# Redesigning a Nanobody Surface, One Step at a Time

The binder covers a patch of the target where exposed greasy side chains lie among charged ones, formed by several helices and the loop at the end of the chain. The target is an ArnR1-like winged helix-turn-helix domain-containing protein from Methanosarcinaceae, and the binder is a nanobody, a single antibody domain that makes contact mainly through three loops, CDR1, CDR2 and CDR3. The structures and the verdicts on binding all came from a prediction model's reading of the interface; nothing was measured.

Target sequence: MGVVNIRRSRIDITLDILKIASNGAKKTEIVYGANLNSNITNKYLDMLKQKELIKQQENIFVTTDKGKEYQELAKGLELK

Starting binder sequence: EVQLVESGGGLVQAGGSLRLSCVASGITLSGNLLAWYRQPPGNERDWVATIIEDRTQYADSVKGRFTVSRDNAKNTLYLQMNSLEPEDTATYYCWDFDNRIWGQGTLVTVSS

The two are predicted to dock like this:
């Protein structure tokens, strides 16, 4: 029960979702893997698709190349 | 038209401080991944700092001396540079990752 009691920033949740979807993930895998609920997950997935950090083919969400660059910059690694 | 315009560069003595500004027009910076890069004379462009909302990351060479921030109401990204060293001499660029847009740069020269 204690896992969801840890406060994560919006950026931490974003990074978790991008990691889970790296090789493709269903929404349910993202909900459980990122310790979210369905409504919050939809909100993030809509935002991530809008920013082109994730793409959706049918029921599968996949982190884009732009999403991978986002992860590297958020970790403080230089992109050239 | 979409653009980022840096300002605040200039000549400063070692140990001094400067505050750079990057004003956006045609786009909104709120919610975007924003960064500062710098290009020393005759060298490649190097990453300096990143800001996403209130989360920041810094290159080791500037950590503790530089602070990136933003003012969403003014659509402006800032870089506060303290304890400047001659090695900080460079043209500084702001970058909006979400829109893939660079500013034109502002020159910072730190003399010993």
């Amino acid at each position: 029960m204690g896992v969801v009691n840890i406060r994560r920033s919006r950026i931490d949740i974003t990074l978790d979702i991008l990691k889970i979807a790296s090789n493709g993930a269903k929404k349910t895998e993202i909900v459980y893997g990122a310790n979210l609920n369905s409504n919050i997950t939809n909100k993030y997935l809509d935002m991530l698709k809008q920013k082109e950090l994730i793409k959706q083919q049918e029921n599968i969400f996949v982190t884009t190349d732009k999403g991978k660059e986002y992860q590297e910059l958020a970790k403080g690694l230089e992109l050239k | 038209e979409v653009q980022l315009v840096e300002s605040g560069g200039g000549l400063v003595q070692a140990g001094g401080s400067l505050r750079l500004s990057c004003v956006a027009s045609g786009i909104t910076l709120s919610g975007n991944l924003l960064a500062w890069y710098r290009q020393p004379p005759g060298n490649e462009r190097d990453w300096v700092a990143t800001i996403i909302e209130d989360r920041t990351q810094y290159a080791d060479s500037v950590k503790g001396r530089f602070t990136v921030s933003r003012d969403n109401a003014k659509n402006t990204l800032y870089l506060q540079m303290n304890s400047l060293e001659p090695e900080d001499t460079a043209t500084y660029y702001c970058w909006d990752f979400d829109n893939r847009i660079w500013g034109q740069g502002t020159l910072v020269t730190v003399s010993s």

Residues are counted sequentially along each chain, not by an antibody numbering scheme.

On the target, I11, Y70, L73, A74 and L77 supply most of the greasy surface. Around them lie the basic residues R10, K51, K66 and K80 and the acidic residues D12, E69 and E78.

In the starting binder, L33 in CDR1 and F97 in CDR3 both lay against the target's Y70 and L73, with W95 also touching L73. In CDR2, I52 covered the target's I11 and A74, while E53 and R55 formed salt bridges with its R10 and D12. In CDR3, D98 paired with the target's K51 and R100 with its E69. From the framework, E44 reached the target's K80.

Each step below was compared with the template, meaning the best design up to that point.

## Step 1: E53D and F97R

The first step paired E to D at position 53 with F to R at position 97. E53 had bridged to the target's R10 and rested on I11. F97 had lain across the target's K66, E69, Y70 and L73.

Predicted affinity fell sharply, and the template stayed as it was. The model found no arrangement it could trust, so there were no new contacts to read. Replacing a greasy ring with a charged chain over Y70 and L73 may have contributed, but the two mutations were not separated.

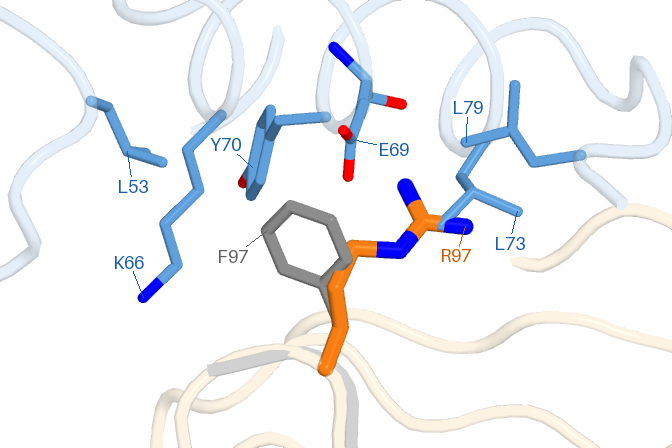
Close-up of F97R placed on the earlier design's pose, with the old side chain in gray, the new one in orange and target residues L53, K66, E69, Y70, L73 and L79 in blue. In every panel, a dashed line is a polar contact in that particular model; only those that persist from model to model count as bonds in the text.

## Step 2: G31D, L33I, I52L and Q57R

Four mutations came together: G to D at position 31, L to I at 33, I to L at 52 and Q to R at 57. G31 had made only slight contact with the target's K51. L33 had covered the target's Y70 and L73, and I52 its I11 and A74. Q57 had hydrogen-bonded to the backbone of A74 and touched K75 and G76.

This variant scored above the starting design, and all four mutations were carried into the new template. The binder shifted on the target. The backbone of D31 now hydrogen-bonded to K51, I33 kept its contacts with Y70 and L73, L52 reached I11, Y70 and L77, and R57 lay on G76 and L77. Elsewhere, T50 met L77, D54 formed a backbone-to-backbone hydrogen bond with K80, and R55 gained one to S9. The framework contacts of E44 and W47 were lost. Better greasy coverage from CDR2 may be part of the reason, though no single mutation can claim the gain.

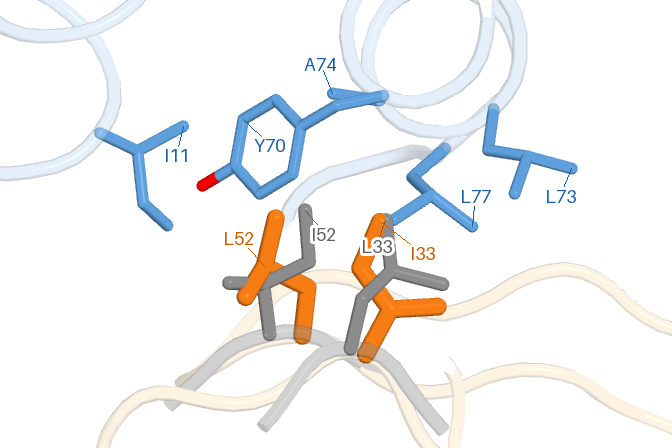
Close-up of I52L and L33I beside target residues I11, Y70, L73, A74 and L77.

## Step 3: D54Y

D to Y at position 54 was tried alone. D54 sat in CDR2, joined to the target's K80 through a hydrogen bond between the two backbones.

The mutation scored below the template and was dropped. Y54 kept that backbone bond, but its larger side chain added no lasting contact. Farther away, D31 lost its bond to K51 and F97 its contact with L53. Removing a negative charge close to the basic K80 may have hurt, but the contacts do not settle the matter.

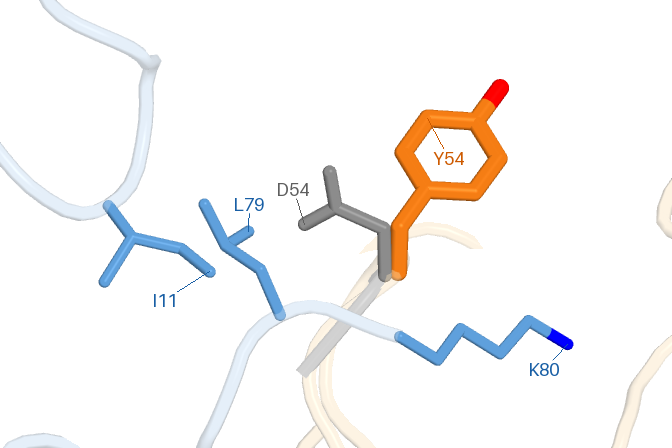
Close-up of D54Y beside target residues I11, L79 and K80.

## Step 4: F97H

Position 97 was changed again, this time from F to H and with nothing else altered. In the template, F97 touched the target's L53, K66, E69, Y70 and L73.

Predicted affinity dropped by a large margin, so F97 remained. H97 kept only the contact with L73. Histidine's ring is smaller and more polar than phenylalanine's, which probably makes it a poorer cover for this greasy surface.

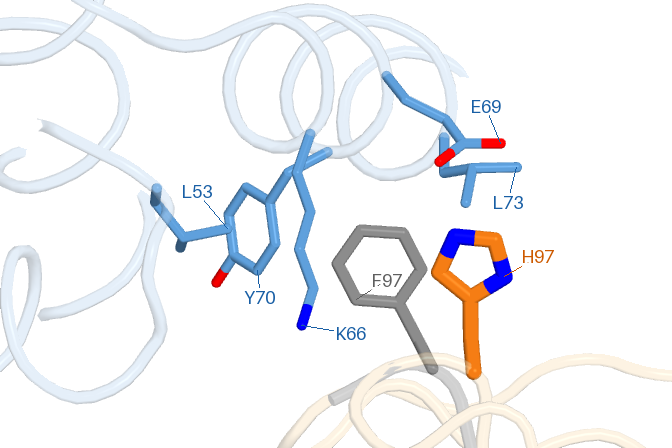
Close-up of F97H beside target residues L53, K66, E69, Y70 and L73.

## Step 5: I33P

Next came I to P at position 33 in CDR1, where I33 lay against the target's Y70 and L73.

The change was expected to hurt, and the template kept I33. P33 still touched both Y70 and L73, but the nearby backbone hydrogen bond from D31 to K51 disappeared. Proline restricts the backbone, so it may have disturbed the loop even though the greasy contact survived.

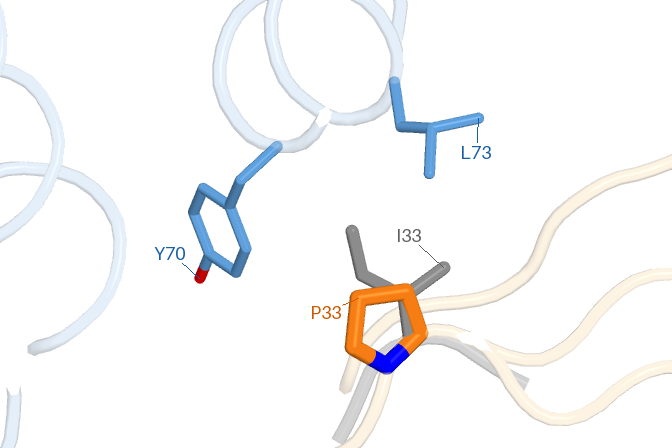
Close-up of I33P beside target residues Y70 and L73.

## Step 6: L52F, R55I, R57M and W95T

This step combined L to F at position 52, R to I at 55, R to M at 57 and W to T at 95. L52 had covered the target's I11, Y70 and L77. R55 had bridged to D12, bonded to S9 and lain along I11, L77, E78 and L79. R57 had rested on G76 and L77, and W95 on L73.

The variant scored far below the template, and none of the four was kept. The predicted complex was too uncertain for its contacts to be trusted. Two positive charges were lost beside a surface containing D12 and E78, a plausible handicap, but the blame cannot be divided among the four.

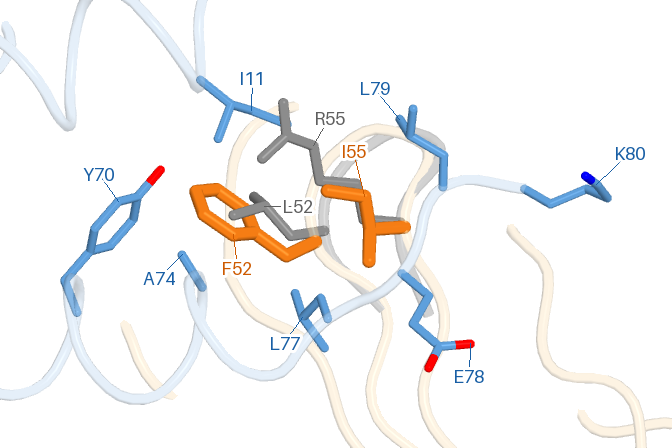
Close-up of R55I and L52F placed on the earlier design's pose, beside target residues I11, Y70, A74, L77, E78, L79 and K80.

## Step 7: D31K and L52I

Here D to K at position 31 was joined by L to I at position 52. The backbone of D31 had bonded to the target's K51, while L52 had covered I11, Y70 and L77.

Together they were expected to hurt badly, and both were discarded. I52 touched only I11, losing Y70 and L77. The backbone of K31 now bonded to R10 instead of K51. A positive side chain near the target's R10 and K51 probably met repulsion, though the loss of greasy contact at position 52 could matter just as much.

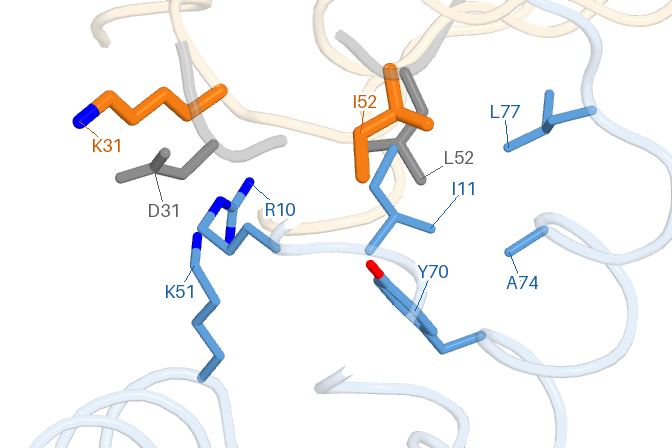
Close-up of L52I and D31K beside target residues R10, I11, K51, Y70, A74 and L77.

## Step 8: F97W

F to W at position 97 was tested alone. F97 still covered the target's L53, K66, E69, Y70 and L73.

Predicted affinity rose, and W97 joined the template. It kept every one of those contacts and added a hydrogen bond to E69, although D31 lost its backbone bond to K51. Tryptophan offers a larger aromatic surface that can also hydrogen-bond, a likely fit for a greasy patch bordered by an acid.

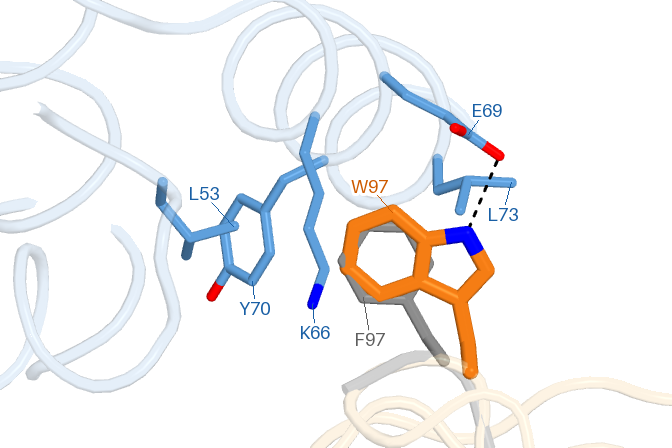
Close-up of F97W beside target residues L53, K66, E69, Y70 and L73.

## Step 9: L52I, E53D, R57K and W97H

Four positions changed at once: L to I at 52, E to D at 53, R to K at 57 and W to H at 97. L52 had covered the target's I11, Y70 and L77, E53 had touched I11, and R57 had lain on G76 and L77. W97 held the broad contacts just described.

The result scored far below the template, which was left unchanged. Once more, the model offered no dependable pose. The loss of the large aromatic at position 97 is a reasonable suspect, since histidine had also fared poorly there alone, but the other three mutations may have added to the damage.

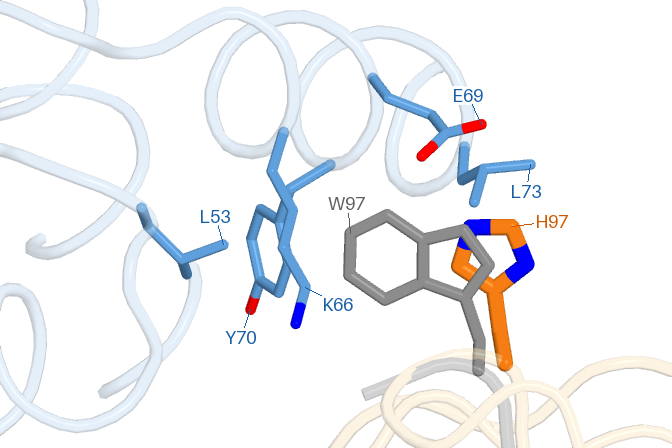
Close-up of W97H beside target residues L53, K66, E69, Y70 and L73.

## Step 10: T50S, I51W, T56G and R57Q

All four mutations fell in CDR2: T to S at position 50, I to W at 51, T to G at 56 and R to Q at 57. T50 had touched the target's L77, while I51 had no lasting contact. T56 had shared a backbone-to-backbone hydrogen bond with E78 and rested on K80. R57 had lain on G76 and L77.

Predicted affinity fell heavily, and the template stood. With no reliable pose, the contacts cannot explain why. Glycine's flexibility and tryptophan's bulk could each have upset the loop, but neither was tested alone.

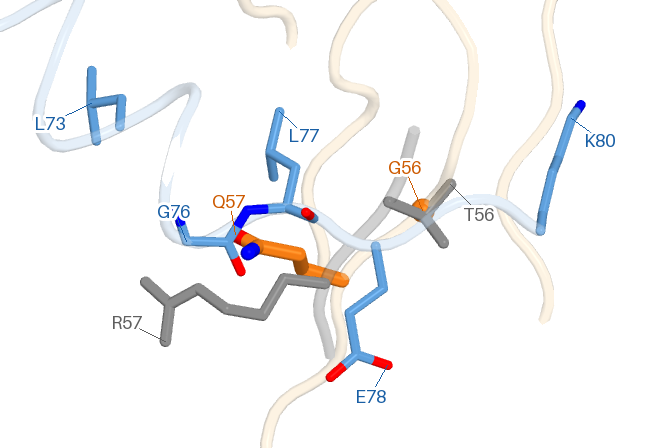
Close-up of R57Q and T56G placed on the earlier design's pose, beside target residues L73, G76, L77, E78 and K80.

## Step 11: S30Q

S to Q at position 30 was a single mutation in CDR1, where S30 made no lasting contact with the target.

It scored level with the template, so S30 was retained. Q30 made no lasting contact either, which fits the lack of change.

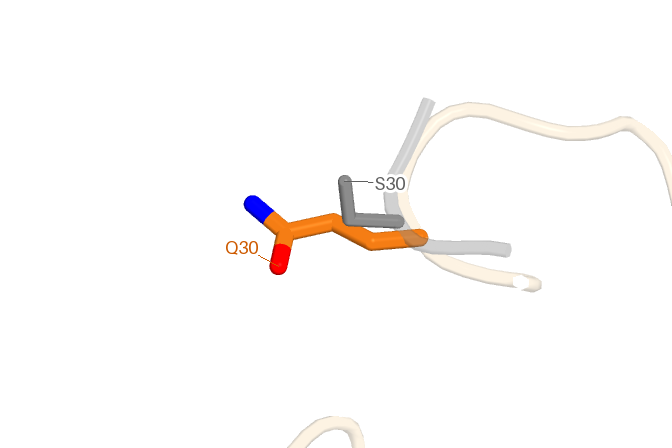
Close-up of S30Q, with no target residue close enough to be drawn.

## Step 12: S30Q and D98V

S to Q at position 30 returned, now accompanied by D to V at position 98. S30 still touched nothing on the target. D98 had formed a salt bridge with the target's K51, and its backbone had bonded to K66.

The pair scored above the template, and both mutations were carried forward. V98 kept the backbone bond to K66 and now lay against K51 and Y70, while the backbone of Q30 bonded to K51. D31 gained contacts with M47 and Y70, and L52 one with A74. Some contacts made by R55, R57 and W97 were lost. Because S30Q alone had made no difference, the gain points to V98, at least with Q30 present. A greasy side chain probably suits Y70 and the carbon-rich part of K51 better than the lost charge pair did.

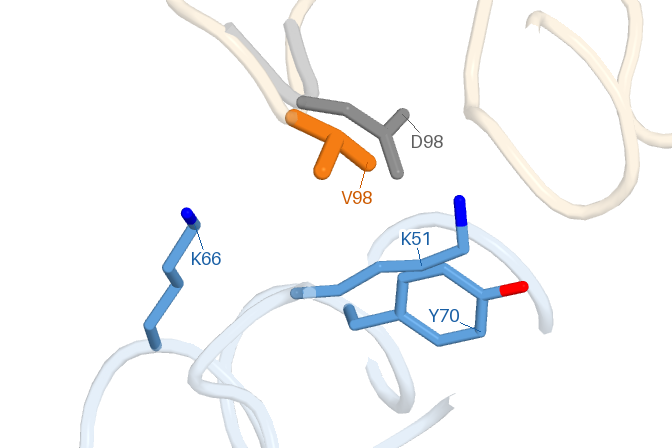
Close-up of D98V beside target residues K51, K66 and Y70.

## Step 13: N32L and R55W

N to L at position 32 was combined with R to W at position 55. N32 had hydrogen-bonded to the target's K51. R55 had bridged to D12 and lain along I11, L77 and E78.

This pair was expected to hurt severely, and neither mutation was kept. W55 gained contacts with L15 and A74, and L32 still touched K51, but the bridge to D12 was gone. So were the backbone bonds made by Q30, D54 and T56. The extra greasy contact apparently did not repay the lost polar and charged ones, though the two mutations cannot be judged separately.

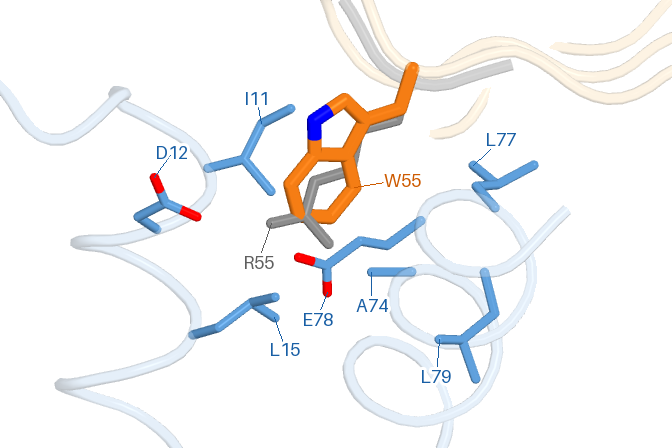
Close-up of R55W beside target residues I11, D12, L15, A74, L77, E78 and L79.

## Step 14: Q30M, N32R, E53K and T56L

This step brought Q to M at position 30, N to R at 32, E to K at 53 and T to L at 56. Q30 and N32 had both hydrogen-bonded to the target's K51, the former through its backbone. E53 had touched I11, and T56 had shared a backbone bond with E78.

Predicted affinity fell far below that of the template, which did not change. No trustworthy pose emerged. Two new positive charges near the target's R10 and K51 would be expected to repel them, but the four mutations were never separated.

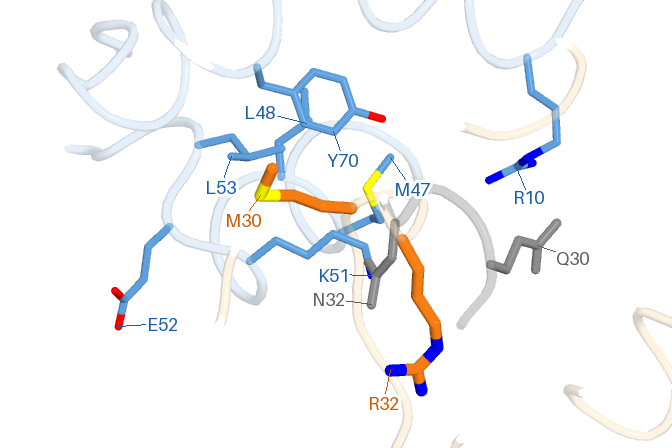
Close-up of Q30M and N32R placed on the earlier design's pose, beside target residues R10, M47, L48, K51, E52, L53 and Y70.

## Step 15: D31G

D to G at position 31 was tried alone. In the template, D31 formed a salt bridge with the target's R10, touched M47 and bonded to Y70 through its backbone.

The mutation scored below the template, so D31 stayed. G31 kept the backbone bond to Y70 but lost the other two contacts. Losing the negative charge opposite R10 is the likeliest reason.

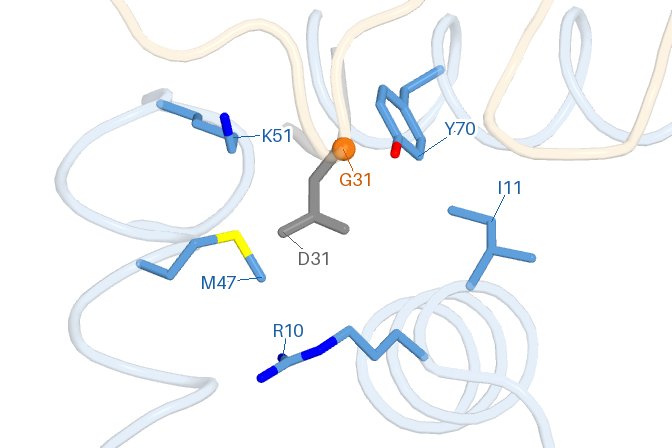
Close-up of D31G beside target residues R10, I11, M47, K51 and Y70.

## Step 16: Q30S, D31G, I33L and V98D

Four positions went back to their starting residues: Q to S at 30, D to G at 31, I to L at 33 and V to D at 98. Q30 had bonded to the target's K51 through its backbone, and D31 had bridged to R10. I33 had covered Y70 and L73, and V98 had lain on K51 and Y70.

The variant scored far below the template, and all four changes were rejected. D98 regained its salt bridge with K51, and E53 one with R10. However, S30 lost its contact, G31 barely met K51, and L33 touched only L73. The restored charge pairs apparently did not make up for the lost contacts with Y70, M47 and K51, although the shares remain unknown.

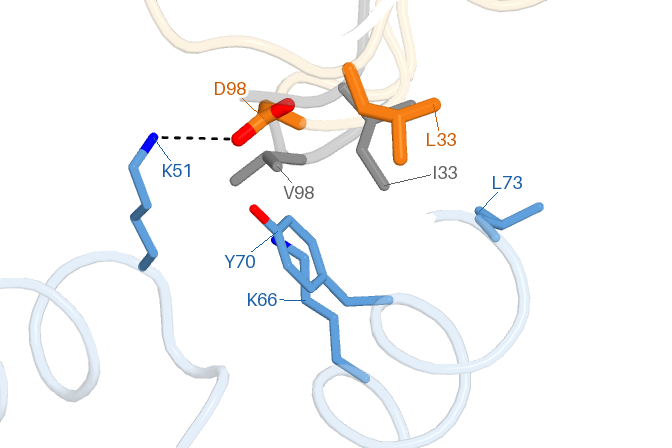
Close-up of V98D and I33L beside target residues K51, K66, Y70 and L73.

## The final design

The best design was therefore the template from step 12. It carried seven mutations from the start: S30Q, G31D, L33I, I52L, Q57R, F97W and D98V. It scored far above the starting design, with a confidently predicted interface.

Final binder sequence: EVQLVESGGGLVQAGGSLRLSCVASGITLQDNILAWYRQPPGNERDWVATILEDRTRYADSVKGRFTVSRDNAKNTLYLQMNSLEPEDTATYYCWDWVNRIWGQGTLVTVSS

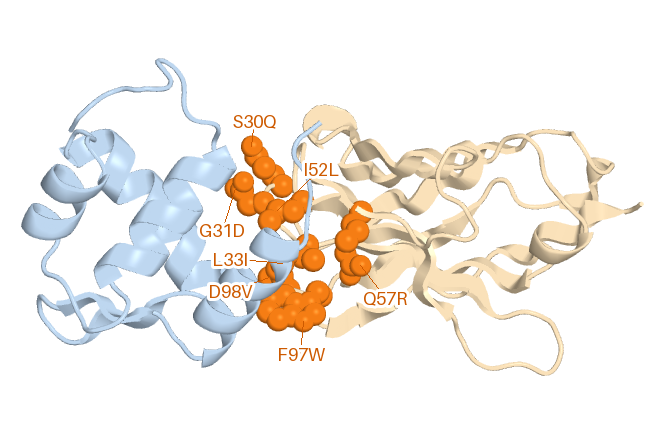
The whole final complex, with the target in pale blue, the binder in pale orange and the side chains that differ from the start shown as orange spheres.

## What this target wants from a binder

The predictions favored a large aromatic at position 97, lying over the target's Y70 and L73 beside E69. W scored above F, while H alone was a large loss. R also failed there, though alongside another mutation. Next to it, position 98 favored the greasy V over an acid, a preference seen with Q30 present.

In CDR1, position 31 favored D, whose negative charge faces the target's R10. G alone scored lower, and K fell far in a pair. Position 33 suited a greasy, flexible-enough residue over Y70 and L73; P hurt, while I and L were never compared alone. Position 30 looked tolerant.

In CDR2, D54 was worth keeping, since Y alone hurt. L52 over I11 and Y70, and R55 facing D12, belonged to the best design, but their replacements failed only in company. The same doubt covers N32, E53, T56 and R57.

The main things to avoid are small or polar replacements for the aromatic at 97 and, more tentatively, added positive charge near R10 and K51. Changing several contact residues at once was also risky: it gave one early gain, but most such groups fell far and left the cause unclear.